User: The target is a dehydratase from Halobacteria, possibly a single domain of it.

Target sequence: MDAPSQGDTYTFERTFTREDVEQFAEVSQDTQARHTEPDEDGRLMVHGLLTATLPTKIGGDLDVLAASMEFEFTRPVYTGDTVTCVCTVESVEERPQRYDLSIDTVCRNESETVVLRATIDGHIWKD

Starting minibinder: NDDDEDEELEIELKYKDGVLRARLELETGKYLLIAKAEFYKDGHTKIRIDVTPYAPKYDHKKPKAFQPAFEWVNWAEQLFNKLN

Computed backbone of the complex, before any changes:
Amino acid sequence: MDAPSQGDTYTFERTFTREDVEQFAEVSQDTQARHTEPDEDGRLMVHGLLTATLPTKIGGDLDVLAASMEFEFTRPVYTGDTVTCVCTVESVEERPQRYDLSIDTVCRNESETVVLRATIDGHIWKD
Amino acid sequence: NDDDEDEELEIELKYKDGVLRARLELETGKYLLIAKAEFYKDGHTKIRIDVTPYAPKYDHKKPKAFQPAFEWVNWAEQLFNKLN
């Protein structure tokens, strides 16, 4: 049951479908036209917070309980795009009952353009 | 002293030069939540959410606090889009 170490990286890749965006629009109540009406290429814009599920999914897989989250959405993502999310553990500090972590994230599209940067600070309980 | 623990909510919105800066501060008896968002006309968006529990026994409340902060950020974004 080992906690992550400084420098560890985790990668998760996802292709966002029209169905994904339609379901997220309903759940989030963000039904703006950009997310519900296809553009001239038949695509919907993916919600920024839907792309943010990539780093938060990785954090959840590591059992990180977030204390703060910071996101910067730098480029739009559209349905059909594949986004690769790379999380790097920037620091780990061991405490008696927990590990305090800082995790940095860069997500890139297929052209290797950054679409999301994130920092999640939190901890993992040893018990 | 536990007799006057009130939930206090503060919202600040500032729209200038095509940028909406939104801040939510929620104080409860268990934690302080601060959510900040900046929305730009070019679609660039920055969001930061901090949850500070008042004692270690409240650390498990953090996941619940992030959810309403994200909902509020979504509301602020929709407001920004109506301002444009």
């Amino acid at each position: 049951m080992d906690a992550p170490s400084q420098g560890d990286t985790y990668t998760f890749e996802r292709t966002f479908t029209r169905e994904d965006v339609e379901q997220f629009a309903e759940v989030s109540q963000d039904t703006q036209a950009r997310h519900t009406e296809p553009d001239e290429d038949g695509r919907l814009m993916v919600h920024g917070l839907l792309t943010a599920t990539l780093p938060t999914k990785i954090g959840g897989d590591l059992d990180v309980l977030a204390a703060s989250m910071e996101f910067e959405f730098t480029r739009p993502v559209y349905t059909g795009d594949t986004v690769t999310c790379v999380c790097t553990v920037e620091s780990v500090e061991e405490r008696p009952q927990r590990y305090d972590l800082s995790i940095d994230t860069v997500c890139r599209n297929e052209s290797e353009t950054v679409v999301l940067r994130a920092t999640i600070d939190g901890h993992i309980w040893k018990d | 002293n536990d007799d006057d623990e009130d939930e206090e909510l503060e919202i600040e919105l500032k729209y200038k030069d095509g940028v909406l800066r939104a801040r939510l501060e929620l104080e409860t008896g268990k934690y302080l939540l601060i959510a900040k968002a900046e929305f730009y006309k070019d679609g660039h968006t920055k969001i930061r959410i901090d949850v500070t529990p008042y004692a270690p026994k409240y650390d498990h409340k953090k996941p619940k606090a992030f959810q309403p902060a994200f909902e509020w950020v979504n509301w602020a974004e929709q407001l920004f889009n109506k301002l444009n």

Reply: All the structures and binding effects discussed here are computational predictions, not measurements.

User: With the starting binder as the template, is binding diminished in the R48->M mutant?

Reply: Yes, predicted binding is diminished. The binder's R48 sits on its fourth strand, lying against the target's E70 and forming a salt bridge with it. Methionine is long but uncharged, so the lost charge pairing is a likely cause. The mutant has no reliable modelled pose from which to read new contacts.

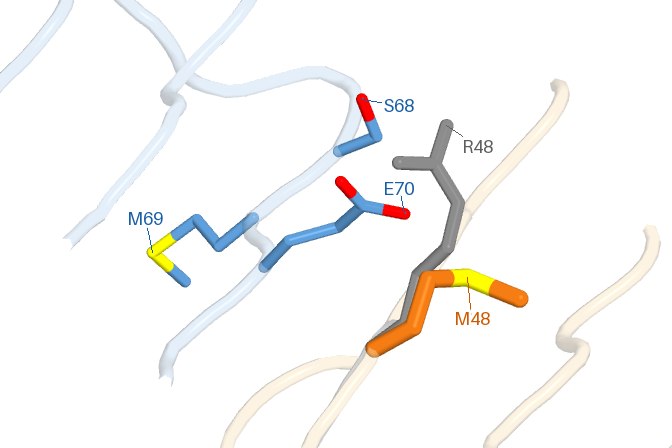
R48->M near the target's S68, M69 and E70, with the old side chain gray, the new one orange and target residues blue. Only one of the repeated predictions is pictured each time, with dashes for its possible hydrogen bonds; the text goes by what most predictions agree on, which may be fewer bonds.

User: How would you sum up the binding consequence of R48->Y?

Reply: A large predicted decline, with the binder's placement left uncertain. Tyrosine also gives up the salt bridge to the target's E70. Its broad, stiff ring may be harder to accommodate than flexible methionine, which would explain the steeper fall.

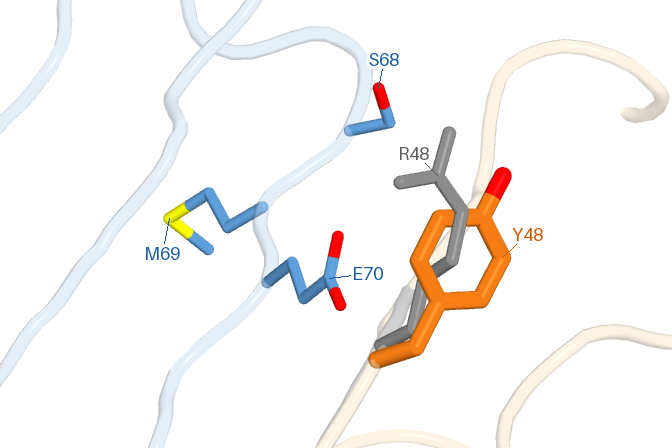
R48->Y beside the target's S68, M69 and E70.

User: Is H44->E an upgrade?

Reply: No, a predicted downgrade. The binder's H44, early in the same strand, hydrogen-bonds to the target's E72 and rests against both it and T74. The mutant's pose is unresolved, but glutamate would replace a hydrogen-bond partner with a negative charge next to an acidic residue, which is probably repulsive.

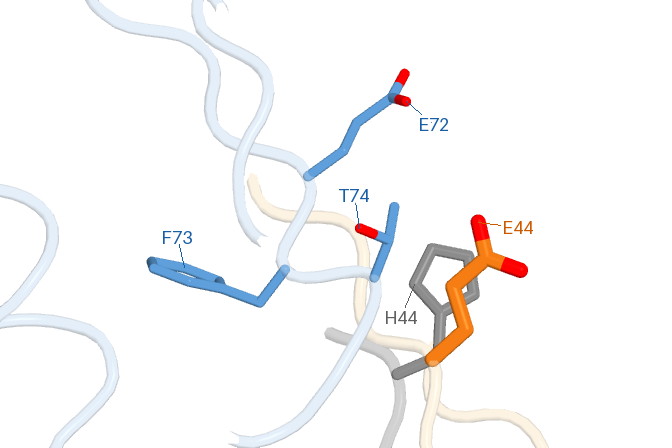
H44->E with the target's E72, F73 and T74.

User: Does F66->I diminish binding?

Reply: Yes, sharply in the prediction. F66 projects from the binder's helix and covers the target's A66, A67, S68 and M69. Isoleucine is hydrophobic too, but shorter and branched, and presumably cannot span that stretch as a flat ring does. No dependable docking emerges for it.

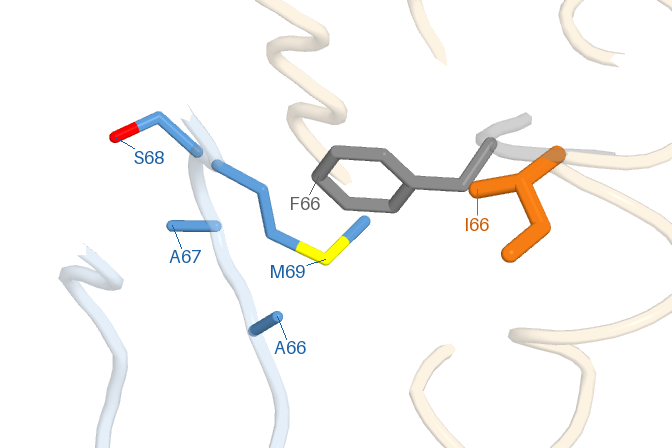
F66->I alongside the target's A66, A67, S68 and M69.

User: In brief, what is the consequence of R48->N?

Reply: A decline in predicted binding, again without a trustworthy pose. Asparagine can hydrogen-bond, but it lacks arginine's reach and charge. With hydrophobic, aromatic and neutral polar replacements all faring worse, the pairing with the target's E70 looks like what matters here.

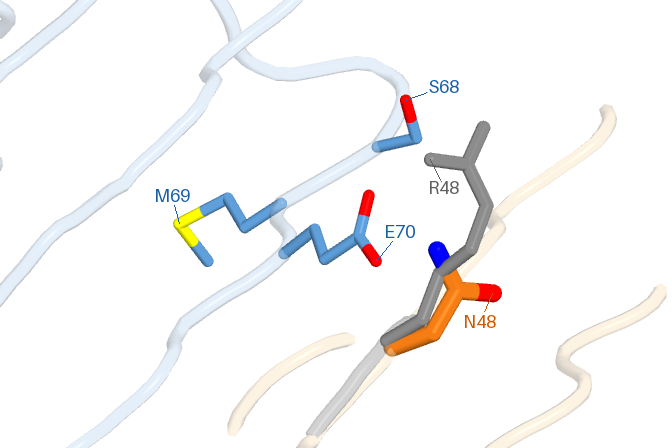
R48->N near the target's S68, M69 and E70.

User: Is F70->H an upgrade?

Reply: No, a large predicted downgrade. The binder's F70, one helical turn beyond F66, nestles against the target's L49, M69 and F71. Histidine retains a ring, but a smaller, polar one that probably suits this oily patch poorly. The mutant cannot be placed with confidence.

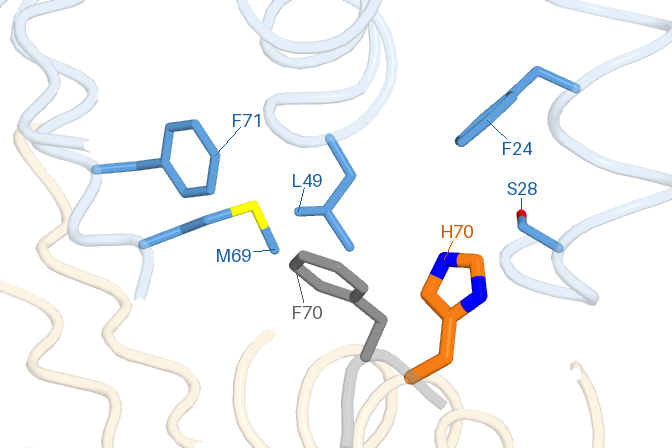
F70->H among the target's F24, S28, L49, M69 and F71.

User: Is binding diminished with I47->E?

Reply: Yes, it is predicted to be greatly diminished, and no clear binding arrangement remains. The binder's I47 pairs its backbone with the target's F71, while its side chain leans on the target's F73. Glutamate could in principle keep the backbone bonding, so the likelier problem is a charge in hydrophobic surroundings.

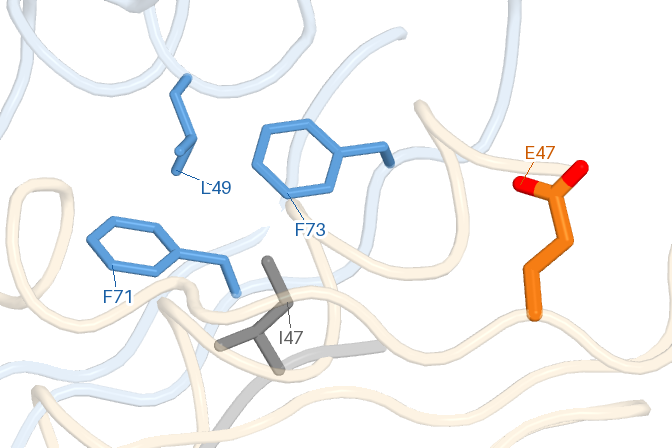
I47->E, laid onto the template's pose, with the target's L49, F71 and F73.

User: Give me the binding consequence of D50->Y.

Reply: A steep predicted decline. The binder's D50 lies farther along the strand, touching the target's S68. That modest contact does not explain so large an effect, and the mutant's pose is too uncertain to help. A bulky ring may crowd the paired strands.

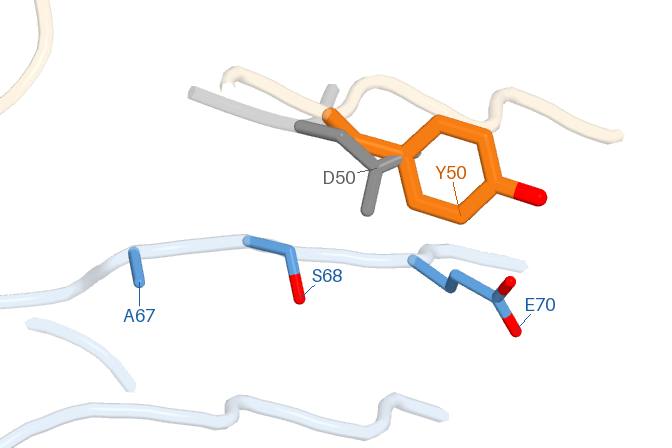
D50->Y beside the target's A67, S68 and E70.

User: Would F70->W be an upgrade?

Reply: No, a predicted downgrade, though milder than with histidine. Tryptophan preserves a large hydrophobic face for the target's L49, M69 and F71, yet yields no settled pose. Together, these mutants suggest that the patch favors a nonpolar ring of about phenylalanine's size.

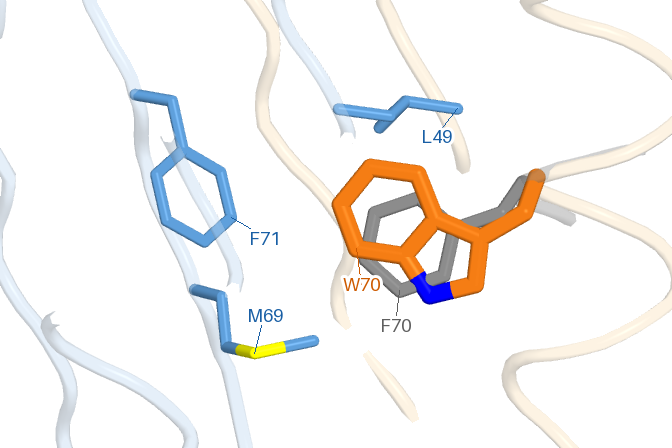
F70->W with the target's L49, M69 and F71.

User: Is binding diminished in the T45->S mutant?

Reply: No, predicted binding is greatly enhanced, and this mutant becomes the template. The binder's T45 both touches the target's F73 and bonds to it backbone to backbone. Serine, a methyl group smaller, keeps the backbone bond and drops the packing contact. Over on the binder's helix, D59 gains hydrogen bonds to the target's H123 and W125, and K62 gains contact with the target's A66. Removing the methyl may let the whole binder seat better.

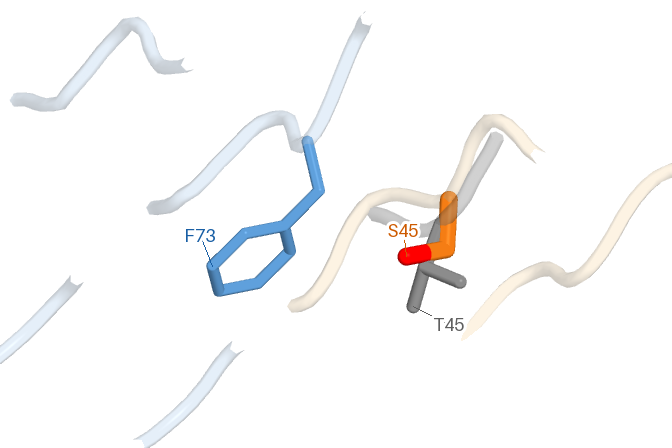
T45->S next to the target's F73.

User: On this new template, what is the consequence of D59->E?

Reply: Essentially none is predicted, so the template stays. The binder's D59 hydrogen-bonds to the target's H123 and W125 and touches its L65 and W125. The longer glutamate stays against W125 but trades the rest for a salt bridge to the target's R98. The binder's K62 also loses the target's L65 and A66, and its F70 loses the target's M69. The new salt bridge may offset these losses.

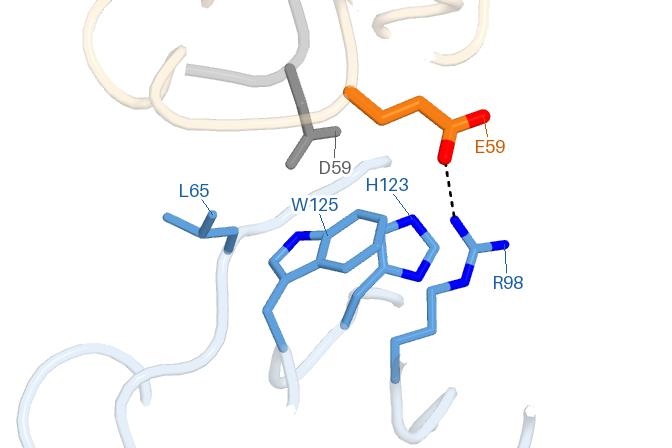
D59->E among the target's L65, R98, H123 and W125.

User: Is I47->Q an upgrade?

Reply: No, a major predicted downgrade, with no convincing pose. Glutamine is neutral, so the earlier result with glutamate is probably not just about charge. Both put a polar tip where isoleucine offers the target's F73 a hydrophobic surface, and both lack the branching that favors a strand.

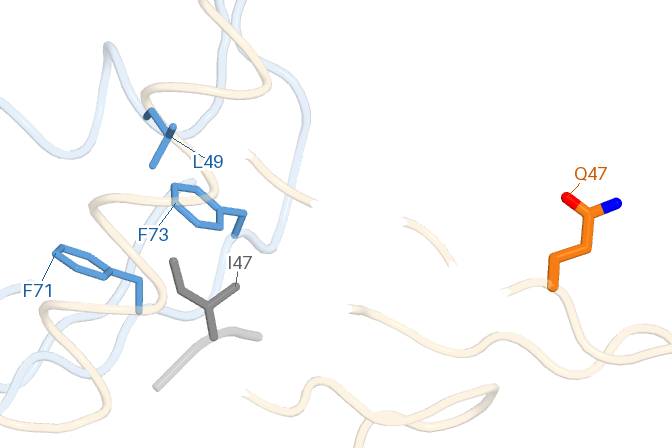
I47->Q, laid onto the template's pose, with the target's L49, F71 and F73.

User: Does K62->F diminish binding?

Reply: Yes, in the prediction it does. From the binder's helix, K62 runs along the target's L65, A66 and A67 and hydrogen-bonds to its H123. Phenylalanine has no donor for that bond and touches the target's M69 instead. The binder's F66 also loses the target's S68, and its Q78 loses the target's D30, which suggests that the helix shifts.

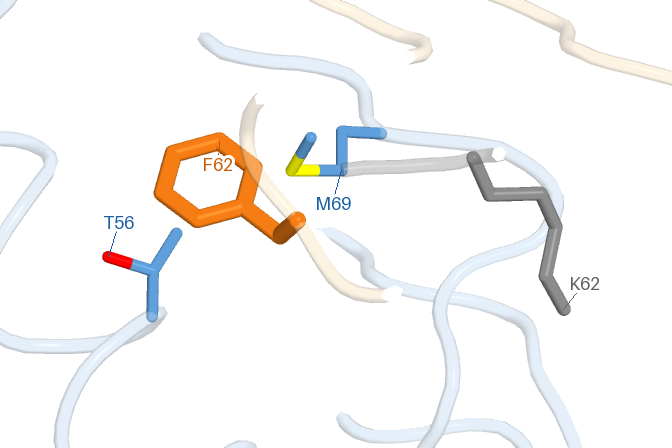
K62->F, with the template binder laid onto the mutant's pose, near the target's T56 and M69.

User: Briefly, what does S45->I do to binding?

Reply: It brings a large predicted decline. The binder's S45 holds the target's F73 through the backbone alone, and with isoleucine the pose becomes unreliable. Serine ranks above threonine and far above isoleucine, suggesting that a bulky, branched side chain obstructs the strand pairing here.

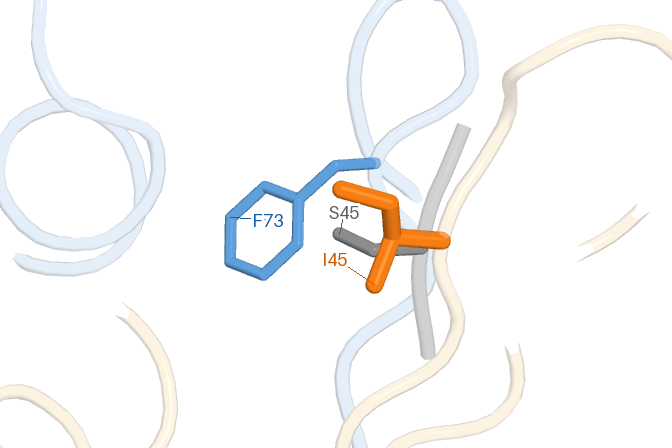
S45->I next to the target's F73.

User: Is P56->E an upgrade?

Reply: Yes, a predicted upgrade, and it joins T45->S in the template. P56, at the start of the binder's helix, makes no lasting contact with the target, whereas glutamate reaches the target's W125 and lies against it. That added contact may account for the gain. A negative charge also generally suits a helix's first turn.

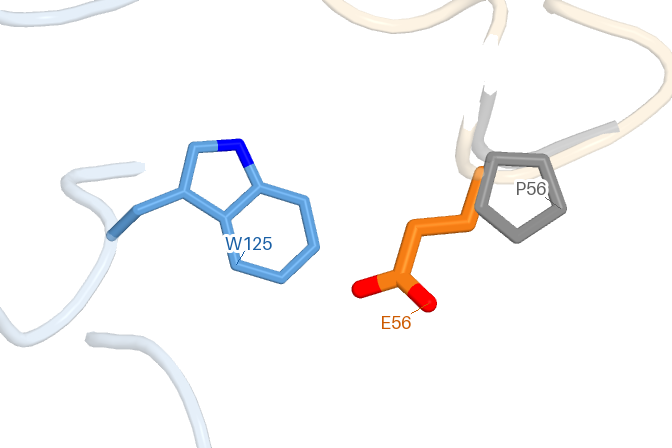
P56->E beside the target's W125.

User: Is binding diminished by A55->E?

Reply: No, predicted binding is enhanced, so this mutation is carried forward too. Position 55 is in the binder's loop just before the helix, and neither residue keeps a contact with the target. Elsewhere, the binder's K62 loses the target's A67, and its N81 loses a hydrogen bond to the target's R34. The contacts do not explain the gain, though a polar residue may simply suit the loop.

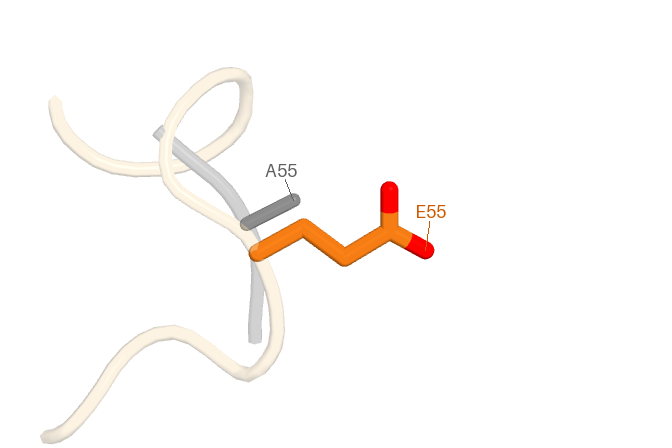
A55->E, with no target residue close enough to be drawn.

User: With E55 and E56 in the template, what is the consequence of D59->E?

Reply: A large predicted decline. The binder's D59 rests against the target's H123 and W125 and hydrogen-bonds to them. Glutamate again keeps only the packing against W125 and forms a salt bridge to the target's R98. The binder's K62 and N81 regain their contacts with the target's A67 and R34, respectively, without rescuing it. A similar trade is neutral on the earlier template, so the new neighbors may make aspartate's shorter reach matter more.

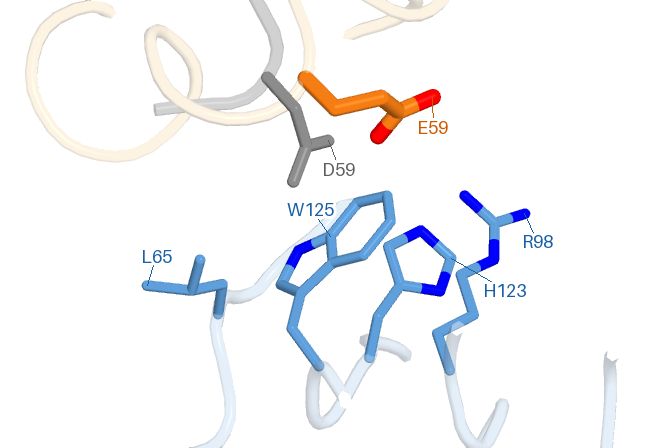
D59->E with the target's L65, R98, H123 and W125.

User: Is N74->S an upgrade?

Reply: No, more of a predicted sidegrade, and the template keeps N74. This residue of the binder's helix touches D30 in a target loop, while serine hydrogen-bonds to D30 instead. Either small polar side chain seems adequate, and a new hydrogen bond need not bring a gain.

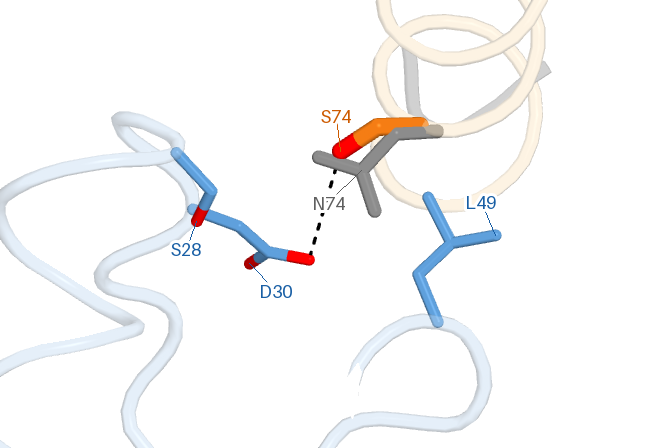
N74->S near the target's S28, D30 and L49.

User: Is binding diminished by K62->F on the current template?

Reply: Yes, the prediction is that it is greatly diminished. The binder's K62 now lies along the target's L65 and A66 and hydrogen-bonds to the A66 backbone and to H123. Phenylalanine retains only contact with A66, and the binder's D50 picks up the target's S68. The penalty may exceed the earlier one because lysine now has that backbone bond to lose as well.

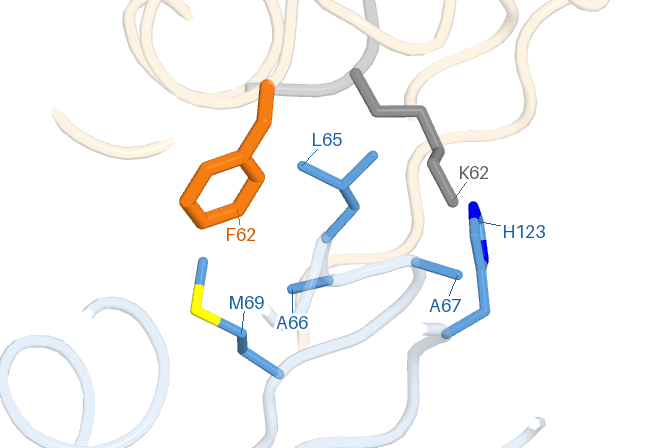
K62->F among the target's L65, A66, A67, M69 and H123.

User: Which design comes out best, and what does this target want from a binder?

Reply: The best carries T45->S/A55->E/P56->E. It is predicted to bind far better than the starting design, and its interface is modelled with confidence.

Final minibinder: NDDDEDEELEIELKYKDGVLRARLELETGKYLLIAKAEFYKDGHSKIRIDVTPYEEKYDHKKPKAFQPAFEWVNWAEQLFNKLN

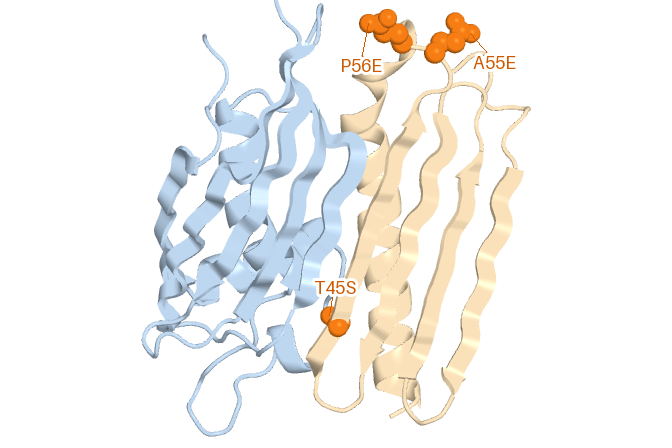
The final complex, with the target pale blue, the binder pale orange and the side chains that differ from the start as orange spheres.

The predictions favor a binder strand whose S45, I47, I49 and V51 pair through the backbone with the target's F73, F71, M69 and A67, respectively. On that strand they favor a small side chain at 45, a hydrophobic one at 47, histidine at 44 for the target's E72, and arginine at 48 for the target's E70.

On the binder's helix, they favor phenylalanine at 66 over the target's A66 to M69 stretch, and at 70 against the target's L49, M69 and F71. Near the target's H123 and W125, they favor the short D59 and the long K62 as hydrogen-bond partners, with E56 against W125. Glutamate at 55 helps without direct contact, and 74 accepts asparagine or serine.

The changes to avoid, by these predictions, are bulk at binder position 45, tyrosine at 50, an acid at 44, polar residues at 47, loss of the positive charge at 48, an aromatic ring at 62, and replacing the phenylalanine at 66 or 70. Lengthening D59 is at best neutral, and is predicted to be costly once E55 and E56 are in place.